# Antibody Fv Design Against a DUF3343 Domain-Containing Protein

The target was a DUF3343 domain-containing protein from the Cyanobacteriota/Melainabacteria group.

Target sequence: MFNNFRNNEGPQRMRIIITFETTHKVLAAEKALKSAKEKNFRFRPTPTPPGLTDSVCGMALEILNKEQKQLIVDFLTSQQIAPQGVFEVER

Starting Fv, with the heavy (H:) and light (L:) chains each numbered sequentially: VH: EVQLVQSGPEVKKPGASIKVSCRASGYSIAYSEITWVRQAPGQGLEWMGWINMSSGKTNSAQKFQGRVTMTTDTSTSTAYMEVRSLRSDDTAVYYCARSRKGRIFNRGLDYWGQGTLVTVSS VL: DIVMTQSPLSLPVTLGQPASISCRSSRGLVNSHGFISLNWFQQRPGQSPRRLIHNASNRYSGVPDRFSGSGSRTDFTLKISRVEAEDVGVYYCMQALEGPYTFGQGTKVEIK

Predicted starting complex, target first:
Amino acid sequence: MFNNFRNNEGPQRMRIIITFETTHKVLAAEKALKSAKEKNFRFRPTPTPPGLTDSVCGMALEILNKEQKQLIVDFLTSQQIAPQGVFEVER
Amino acid sequence: EVQLVQSGPEVKKPGASIKVSCRASGYSIAYSEITWVRQAPGQGLEWMGWINMSSGKTNSAQKFQGRVTMTTDTSTSTAYMEVRSLRSDDTAVYYCARSRKGRIFNRGLDYWGQGTLVTVSS
Amino acid sequence: DIVMTQSPLSLPVTLGQPASISCRSSRGLVNSHGFISLNWFQQRPGQSPRRLIHNASNRYSGVPDRFSGSGSRTDFTLKISRVEAEDVGVYYCMQALEGPYTFGQGTKVEIK
């Protein structure tokens, strides 16, 4: 059960950041992911890394379990909460 | 507003070198790459390579390695691409385009410069 | 190198009618993250190319919804549901799965 909250992929501990066009979409995405309790999505809100997008939205979500990356994106898409982008960034 | 502004057209003789500039504005160059693509007259597009604007790291097509040097000046947010030992078949419009480091979808080319015509003739 | 093949190379169309452009790759374009490394660009006469679609089907912001992309693995299609005068130009697909990144030959769309 070690590191359920952190996936130690890659030598530099890369972060997976999901960005959205608006704060409303970030909050909706957070709510949808939390509501799907049986899926046990591991994520957290995080400030958008400066310069990552052209958007003025300063809030994003970080995927904490990298094995769930595609599942989270597919789920959000099914909920009509389309991500602006999905990024892999260095810590 | 995102803009990529390139240097003006040039005429060169075979054997000379050309250095094309691409000044980026309207966005932070963090996580930014500049990709170079050329288009010979009446022809399609040819990818040349990219440069990371922050680190200066490059990746280029093998066809151009040895003749093409890509550099950056972070103080002016400007990318440069130099082609040495020019030949007549290097006559083309040279474009710069923006891509993002770390974008998982792929390295899309979301904004393009106006192009720089380089004519190589004796 | 991954070869990208477009058809047709020339596509005369009637205003208000649909247009369809095919792009085929010599290898599958799904990357290690499960996304499709296939992009579409439009180049109007005398202009730089501009972005249209990434991930085979995802429109960029500001691209009209009459443009749609579809396809999987090696066979991809760009459709314009109702062609407008401003849609005249050359359309290119590009793979960005592995270097050197490669483009199709281009499809010239013109009003007949």
């Amino acid at each position: 059960m070690f590191n359920n909250f952190r996936n130690n992929e890659g030598p530099q501990r890369m972060r997976i950041i999901i960005t959205f066009e608006t704060t409303h979409k970030v909050l909706a995405a957070e709510k949808a992911l939390k509501s799907a309790k049986e899926k046990n999505f591991r994520f957290r809100p995080t400030p958008t890394p400066p310069g990552l997008t052209d958007s003025v939205c300063g809030m994003a979500l970080e995927i904490l379990n990298k094995e769930q990356k595609q599942l989270i994106v597919d789920f959000l898409t099914s909920q009509q909460i389309a991500p602006q982008g999905v990024f892999e960034v260095e810590r | 507003e995102v803009q990529l502004v390139q240097s003006g057209p040039e005429v060169k003789k075979p054997g000379a070198s050309i250095k094309v500039s691409c000044r980026a504005s309207g966005y932070s160059i963090a996580y930014s790459e500049i990709t170079w693509v050329r288009q010979a007259p009446g022809q399609g597009l040819e990818w040349m390579g990219w440069i990371n604007m922050s680190s200066g790291k490059t990746n280029s097509a093998q066809k151009f390695q040895g003749r093409v040097t890509m550099t950056t000046d972070t103080s002016t947010s400007t990318a440069y691409m130099e082609v040495r030992s020019l030949r007549s078949d290097d006559t083309a419009v040279y474009y710069c385009a923006r891509s993002r480091k770390g974008r998982i979808f792929n390295r899309g080319l979301d904004y393009w410069g106006q192009g720089t015509l380089v004519t190589v003739s004796s | 190198d991954i070869v990208m093949t477009q058809s047709p190379l020339s596509l005369p169309v009637t205003l208000g009618q649909p247009a369809s452009i095919s792009c085929r790759s010599s290898r599958g374009l799904v990357n290690s993250h499960g996304f499709i490394s296939l992009n579409w660009f439009q180049q109007r006469p005398g202009q730089s190319p501009r972005r249209l679609i990434h991930n085979a089907s995802n429109r960029y912001s500001g691209v009209p919804d009459r443009f749609s992309g579809s396809g999987s693995r090696t066979d991809f299609t760009l459709k314009i549901s109702r062609v407008e005068a401003e849609d005249v130009g050359v359309y290119y697909c590009m793979q960005a799965l592995e270097g050197p990144y490669t483009f199709g030959q281009g499809t010239k769309v013109e009003i007949k």

All structures and outcomes here were computed from models of the binding interface, and none was measured.

1. H:Tyr111→Trp ranked about the same as the starting design. This CDR-H3 residue only grazed target Asp54, and the larger tryptophan did likewise. The extra ring surface apparently found little to cover, and tyrosine stayed.

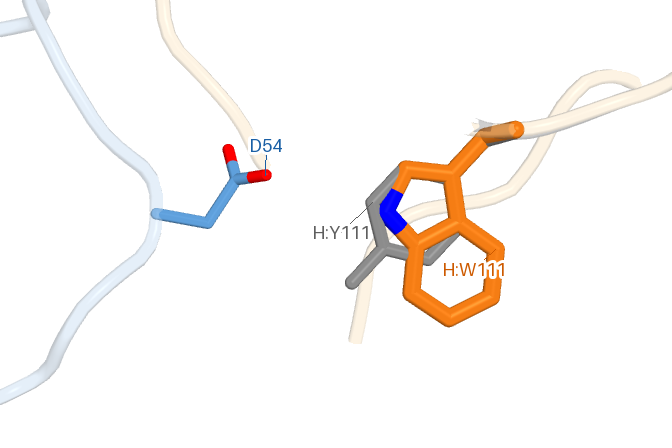
H:Tyr111→Trp near target Asp54, the old binder overlaid on the new pose, with the old side chain gray, the new one orange and target residues blue. The close-ups each come from a single predicted structure, whose polar contacts are dashed; only those that persist from model to model count as bonds in the text.

2. H:Ile104→Trp was predicted to destabilize the complex. In CDR-H3, isoleucine had made a backbone-to-backbone hydrogen bond with Val86, in a target strand, and rested against Val86 and Glu88. The candidate could not be placed reliably, perhaps because an indole fitted poorly where a compact, branched side chain had been.

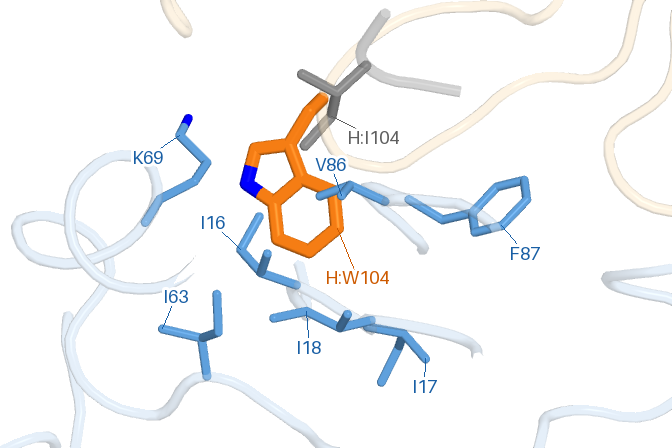
H:Ile104→Trp, overlaid on the earlier pose, with target Ile16, Lys69, Val86 and Phe87.

3. H:Ile104→Gly ranked worse than the start and left the binding pose uncertain. Glycine can still form backbone hydrogen bonds, but it offers no side chain to target Val86 and makes a loop more flexible. Either effect could have mattered.

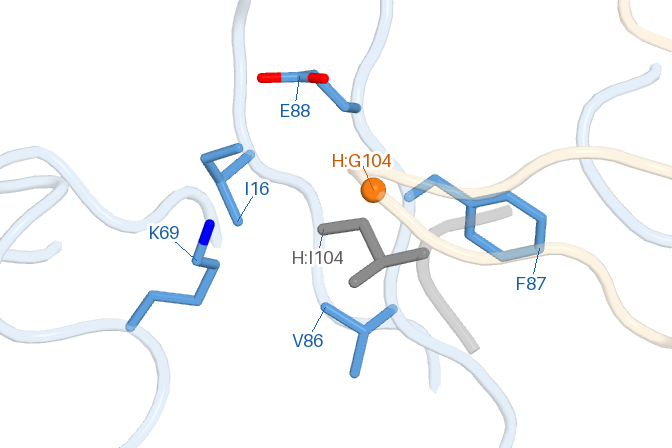
H:Ile104→Gly, overlaid on the earlier pose, with target Lys69, Val86 and Glu88.

4. With H:Gly102→Arg, the Fv was less likely to bind, by the model. This CDR-H3 glycine had hydrogen-bonded to target Glu88, main chain to main chain, a bond that arginine could in principle keep. No dependable pose emerged, so the contacts did not explain the result.

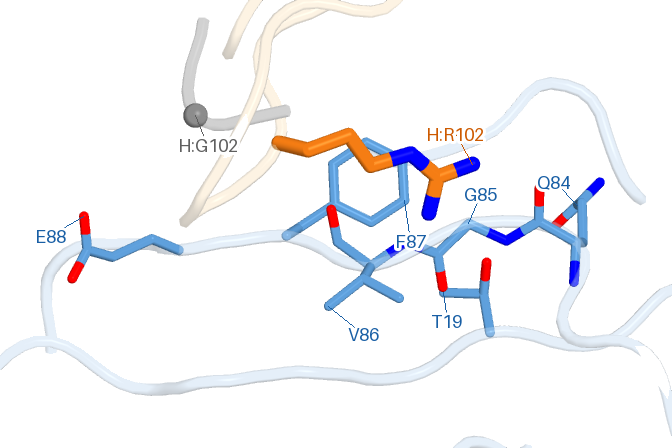
H:Gly102→Arg, overlaid on the earlier pose, with target Val86, Phe87 and Glu88.

5. H:Tyr31→Leu ranked below the start. The CDR-H1 tyrosine had lain against target Gly51 and Leu52 in a loop, and Val89 in a strand. The leucine candidate had no trustworthy pose, suggesting that hydrophobicity alone could not replace the ring's shape and reach.

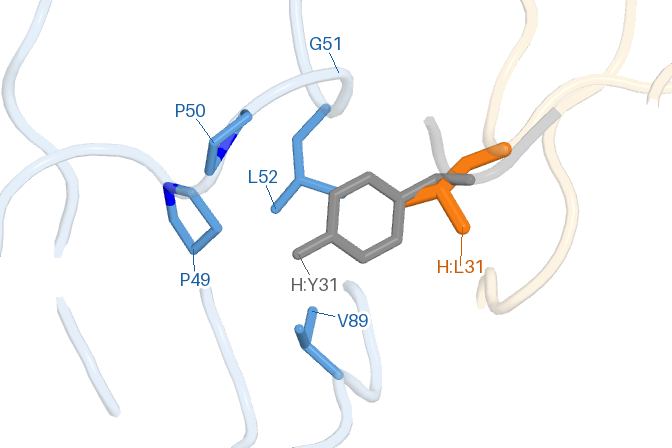
H:Tyr31→Leu with target Gly51, Leu52 and Val89.

6. H:Phe105→Arg was predicted to make the complex less stable. The CDR-H3 phenylalanine had made a nonpolar contact with target Val86, and without it the model could not settle on a pose. A charged group is costly to bury and probably suited the valine poorly.

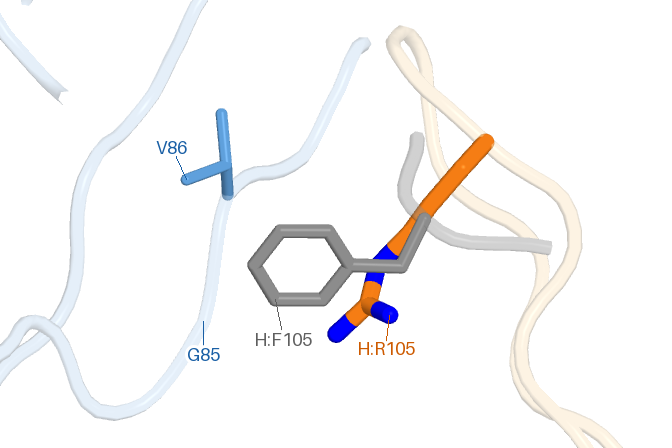
H:Phe105→Arg, overlaid on the earlier pose, with target Gly85 and Val86.

7. H:Tyr31→Trp also ranked worse, with an unresolved pose. Tryptophan kept an aromatic surface but was bulkier and lacked the hydroxyl. Taken with the leucine result, this suggested that the surface formed by target Gly51, Leu52 and Val89 favored tyrosine's particular shape.

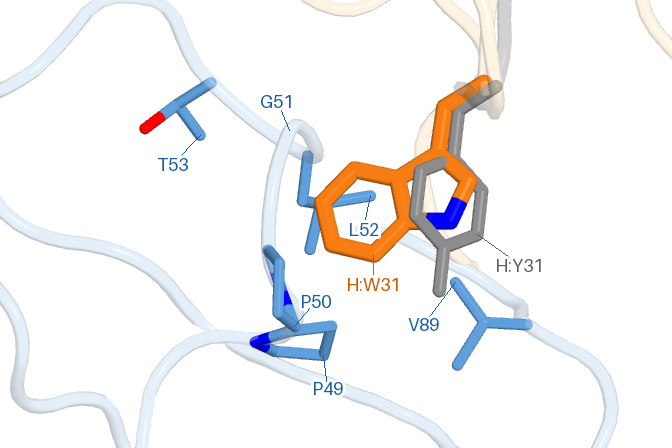
H:Tyr31→Trp, overlaid on the earlier pose, with target Gly51, Leu52 and Val89.

8. H:Ile104→Tyr made binding less likely, by the model, and gave no reliable pose. As with tryptophan, a flat ring may have been a poor substitute for the branched aliphatic group beside target Val86 and Glu88.

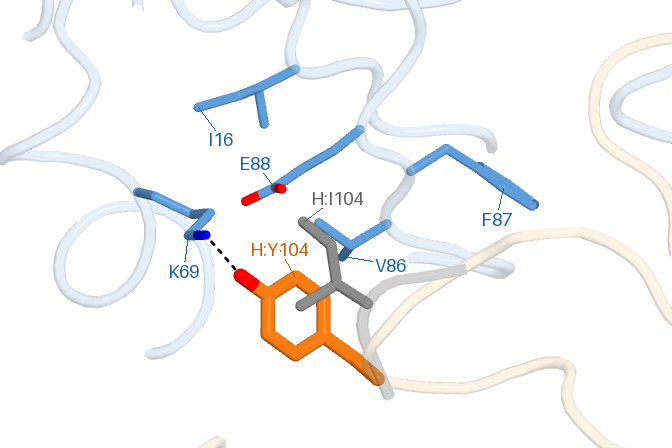
H:Ile104→Tyr with target Lys69, Val86 and Glu88.

9. For H:Ser28→Asn, the prediction was a destabilized complex. The CDR-H1 serine had only brushed target Gly51, and the candidate's pose was uncertain. So faint a starting contact did not account for the decline.

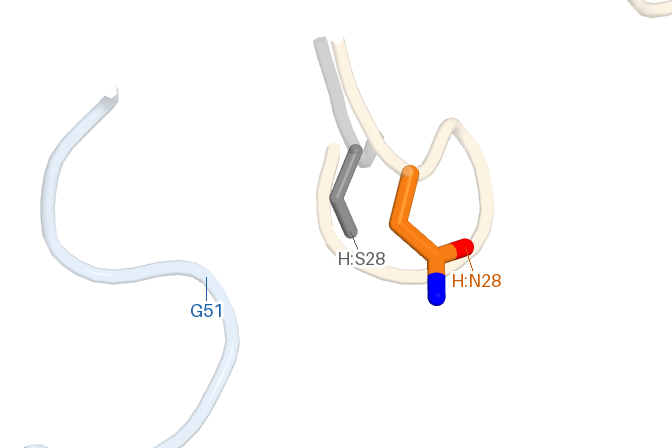
H:Ser28→Asn near target Gly51.

10. H:Ile104→Ser ranked worse than the start, again without a credible pose. A small polar side chain would give up most of isoleucine's nonpolar contact with target Val86. Since larger and smaller residues had both fared badly, the site seemed to need a close fit.

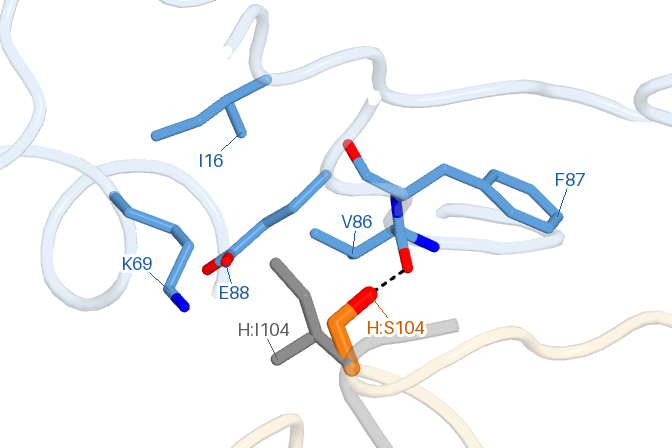
H:Ile104→Ser with target Lys69, Val86 and Glu88.

11. H:Arg103→Asn was predicted to stabilize the complex greatly. This CDR-H3 arginine had leaned on target Phe87. Asparagine kept that contact and added a hydrogen bond to the backbone of target Val86, while H:Phe105 gained contact with target Pro83. A short amide is well suited to bonding with an exposed strand backbone, and it probably seated the loop more securely. This candidate became the best design so far.

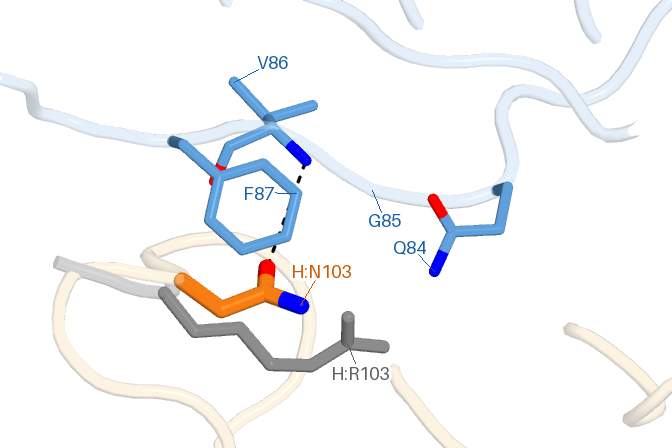
H:Arg103→Asn with target Gly85, Val86 and Phe87.

12. H:Arg100→His ranked worse than the H:Asn103 design on which it was built. There, the CDR-H3 arginine formed a salt bridge with target Asp54, hydrogen-bonded to the backbone of Gly51 and Leu52, and lay against Phe87. Histidine only skimmed Leu52 and Phe87, and a hydrogen bond between L:Ser61 and target Glu21 also disappeared. Shorter and mostly uncharged, histidine presumably could not replace the guanidinium group. Arginine was retained.

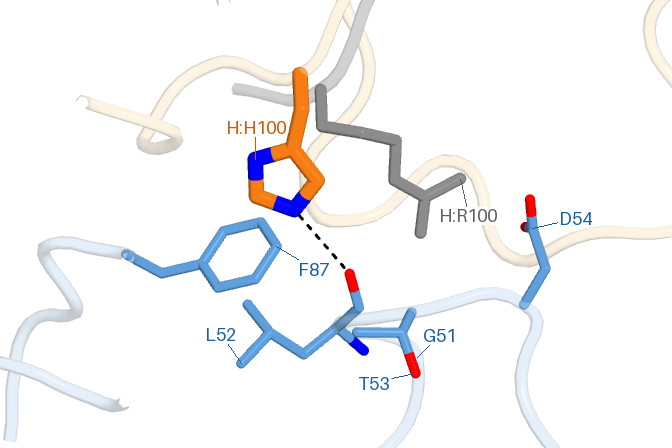
H:Arg100→His with target Gly51, Leu52, Asp54 and Phe87.

13. H:Gly102→Lys made binding more likely, by the model, and was carried forward with H:Asn103. The backbone hydrogen bond with target Glu88 persisted, and lysine added no salt bridge. Elsewhere, H:Arg100 lost its bond to target Gly51, but H:Asp110 no longer sat close to the like-charged target Asp54. Relief of that repulsion may have helped. Arginine had ranked worse here before H:Asn103 was present, so the gain could not simply be credited to positive charge.

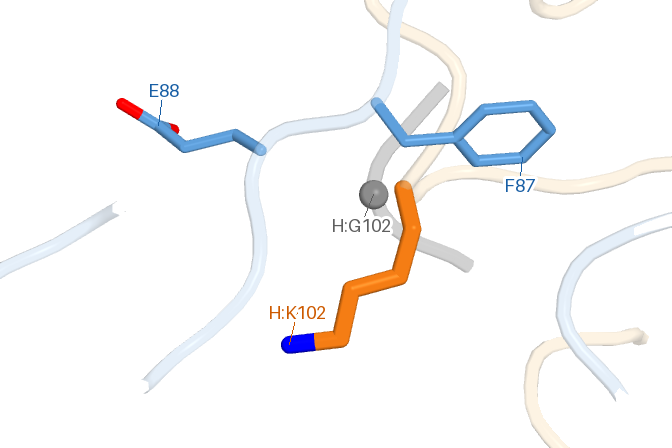
H:Gly102→Lys with target Phe87 and Glu88.

14. H:Arg100→His, now in the design carrying H:Lys102 and H:Asn103, was predicted to destabilize the complex. Histidine preserved the contact with target Phe87 but lost the salt bridge with Asp54. That loss was common to both backgrounds, pointing to the charge pair as arginine's main contribution.

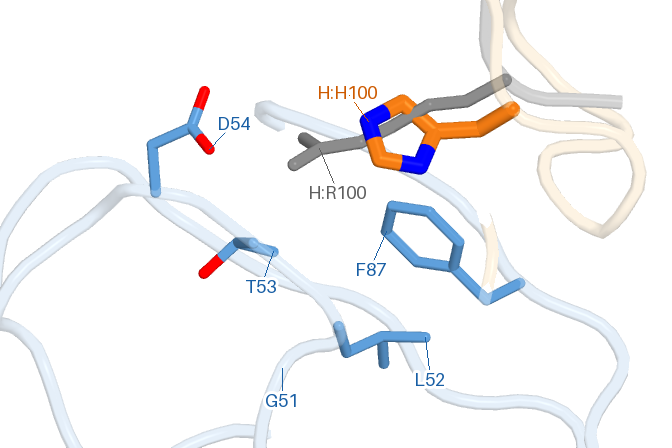
H:Arg100→His with target Leu52, Asp54 and Phe87.

15. H:Lys102→Tyr left the ranking essentially unchanged. The backbone bond with target Glu88 survived, although H:Phe105 lost contact with target Pro83. That a neutral aromatic residue matched lysine suggested that this position bound chiefly through its main chain. Lysine stayed in the best design so far.

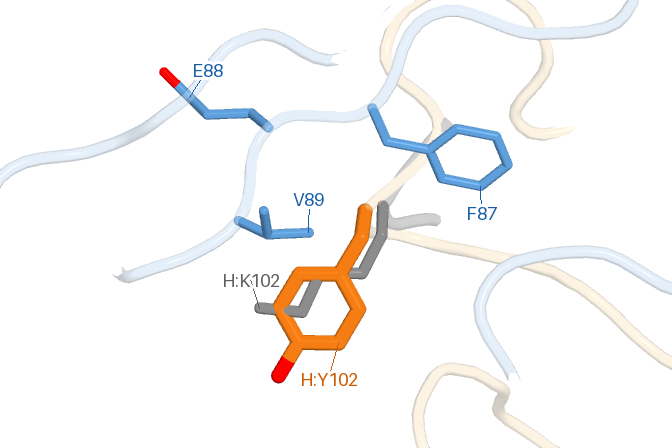
H:Lys102→Tyr with target Phe87, Glu88 and Val89.

16. L:Phe35→His ranked far worse than the best design so far. The CDR-L1 phenylalanine had covered Lys69, Gln70 and Val73 on a target helix, along with Val86 on the strand. Histidine kept the Val73 contact and hydrogen-bonded to Lys69. L:His33 gained a backbone hydrogen bond with Lys69 but stopped nestling against it, and L:Gly34 lost its backbone bond to Gln70. The new polar bonds apparently could not repay the loss of a nonpolar ring spanning helix and strand.

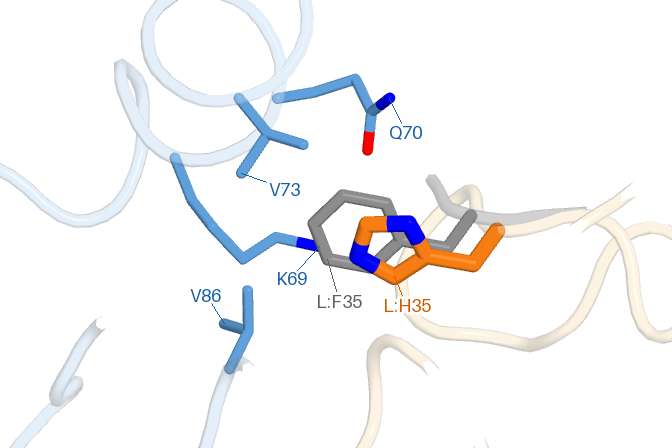
L:Phe35→His with target Lys69, Gln70, Val73 and Val86.

17. With H:Ile104→Ser, the design carrying H:Lys102 and H:Asn103 became far less likely to bind, by the model. Isoleucine had contacted target Lys69 and Val86 and made the backbone bond with Val86. Serine merely grazed Glu88, and the pose shifted. L:His33 lost its packing against target Lys69, while L:Gly34 and L:Phe35 lost hold of Gln70. Isoleucine thus seemed to anchor the arrangement of both chains, and it was kept.

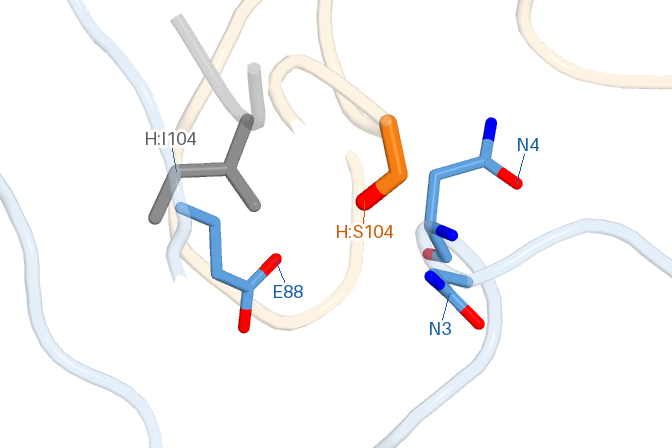
H:Ile104→Ser, the old binder overlaid on the new pose, with target Asn3, Asn4 and Glu88.

18. H:Ala30→Lys was predicted to stabilize the complex relative to the best design so far, and it was kept. In CDR-H1, alanine had lain just within reach of target Gly51, and lysine had a similarly faint contact with Pro50. These contacts did not explain the improvement.

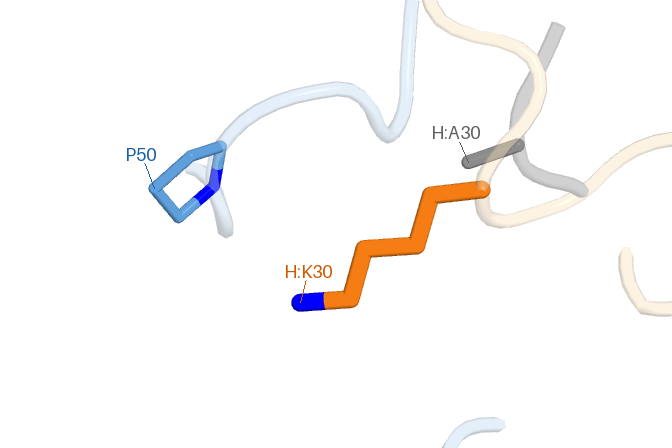
H:Ala30→Lys near target Pro50.

The best design overall carried H:Ala30→Lys/H:Gly102→Lys/H:Arg103→Asn. It ranked far better than the start, and its interface was predicted with confidence.

Final sequence: VH: EVQLVQSGPEVKKPGASIKVSCRASGYSIKYSEITWVRQAPGQGLEWMGWINMSSGKTNSAQKFQGRVTMTTDTSTSTAYMEVRSLRSDDTAVYYCARSRKKNIFNRGLDYWGQGTLVTVSS VL: DIVMTQSPLSLPVTLGQPASISCRSSRGLVNSHGFISLNWFQQRPGQSPRRLIHNASNRYSGVPDRFSGSGSRTDFTLKISRVEAEDVGVYYCMQALEGPYTFGQGTKVEIK

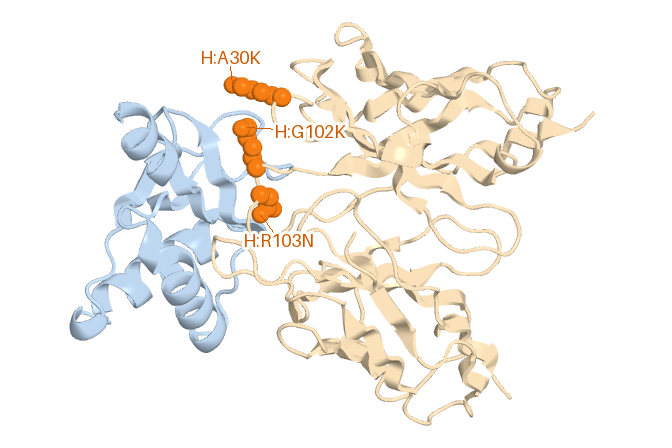
The final complex, with the target pale blue, the binder pale orange and the side chains that differ from the start as orange spheres.

The predictions favored a binder that gripped the target strand at Val86 to Glu88 with CDR-H3. H:102 and H:104 supplied backbone hydrogen bonds, and a short amide at H:103, the largest single gain, added another bond to the Val86 backbone. H:104 did best as a branched, nonpolar isoleucine against target Lys69 and Val86. H:105 favored phenylalanine over arginine, its ring finally covering target Val73, Pro83, Gly85 and Val86. H:102 accepted lysine or tyrosine once H:Asn103 was present.

On the target helix, the models preferred a nonpolar ring at L:35, supported by hydrogen bonds from L:His33 to Lys69 and from L:Gly34 to Gln70. At the target loop, they favored tyrosine at H:31 over Gly51 and Leu52, and arginine at H:100, which joined H:Arg98 in pairing with Asp54. Lysine at H:30 helped, for reasons that remained unclear.

The predictions argued against aromatic, very small or polar replacements at H:104, a charge at H:105, histidine at H:100 or L:35, leucine or tryptophan at H:31, and, in the starting design, asparagine at H:28 or arginine at H:102.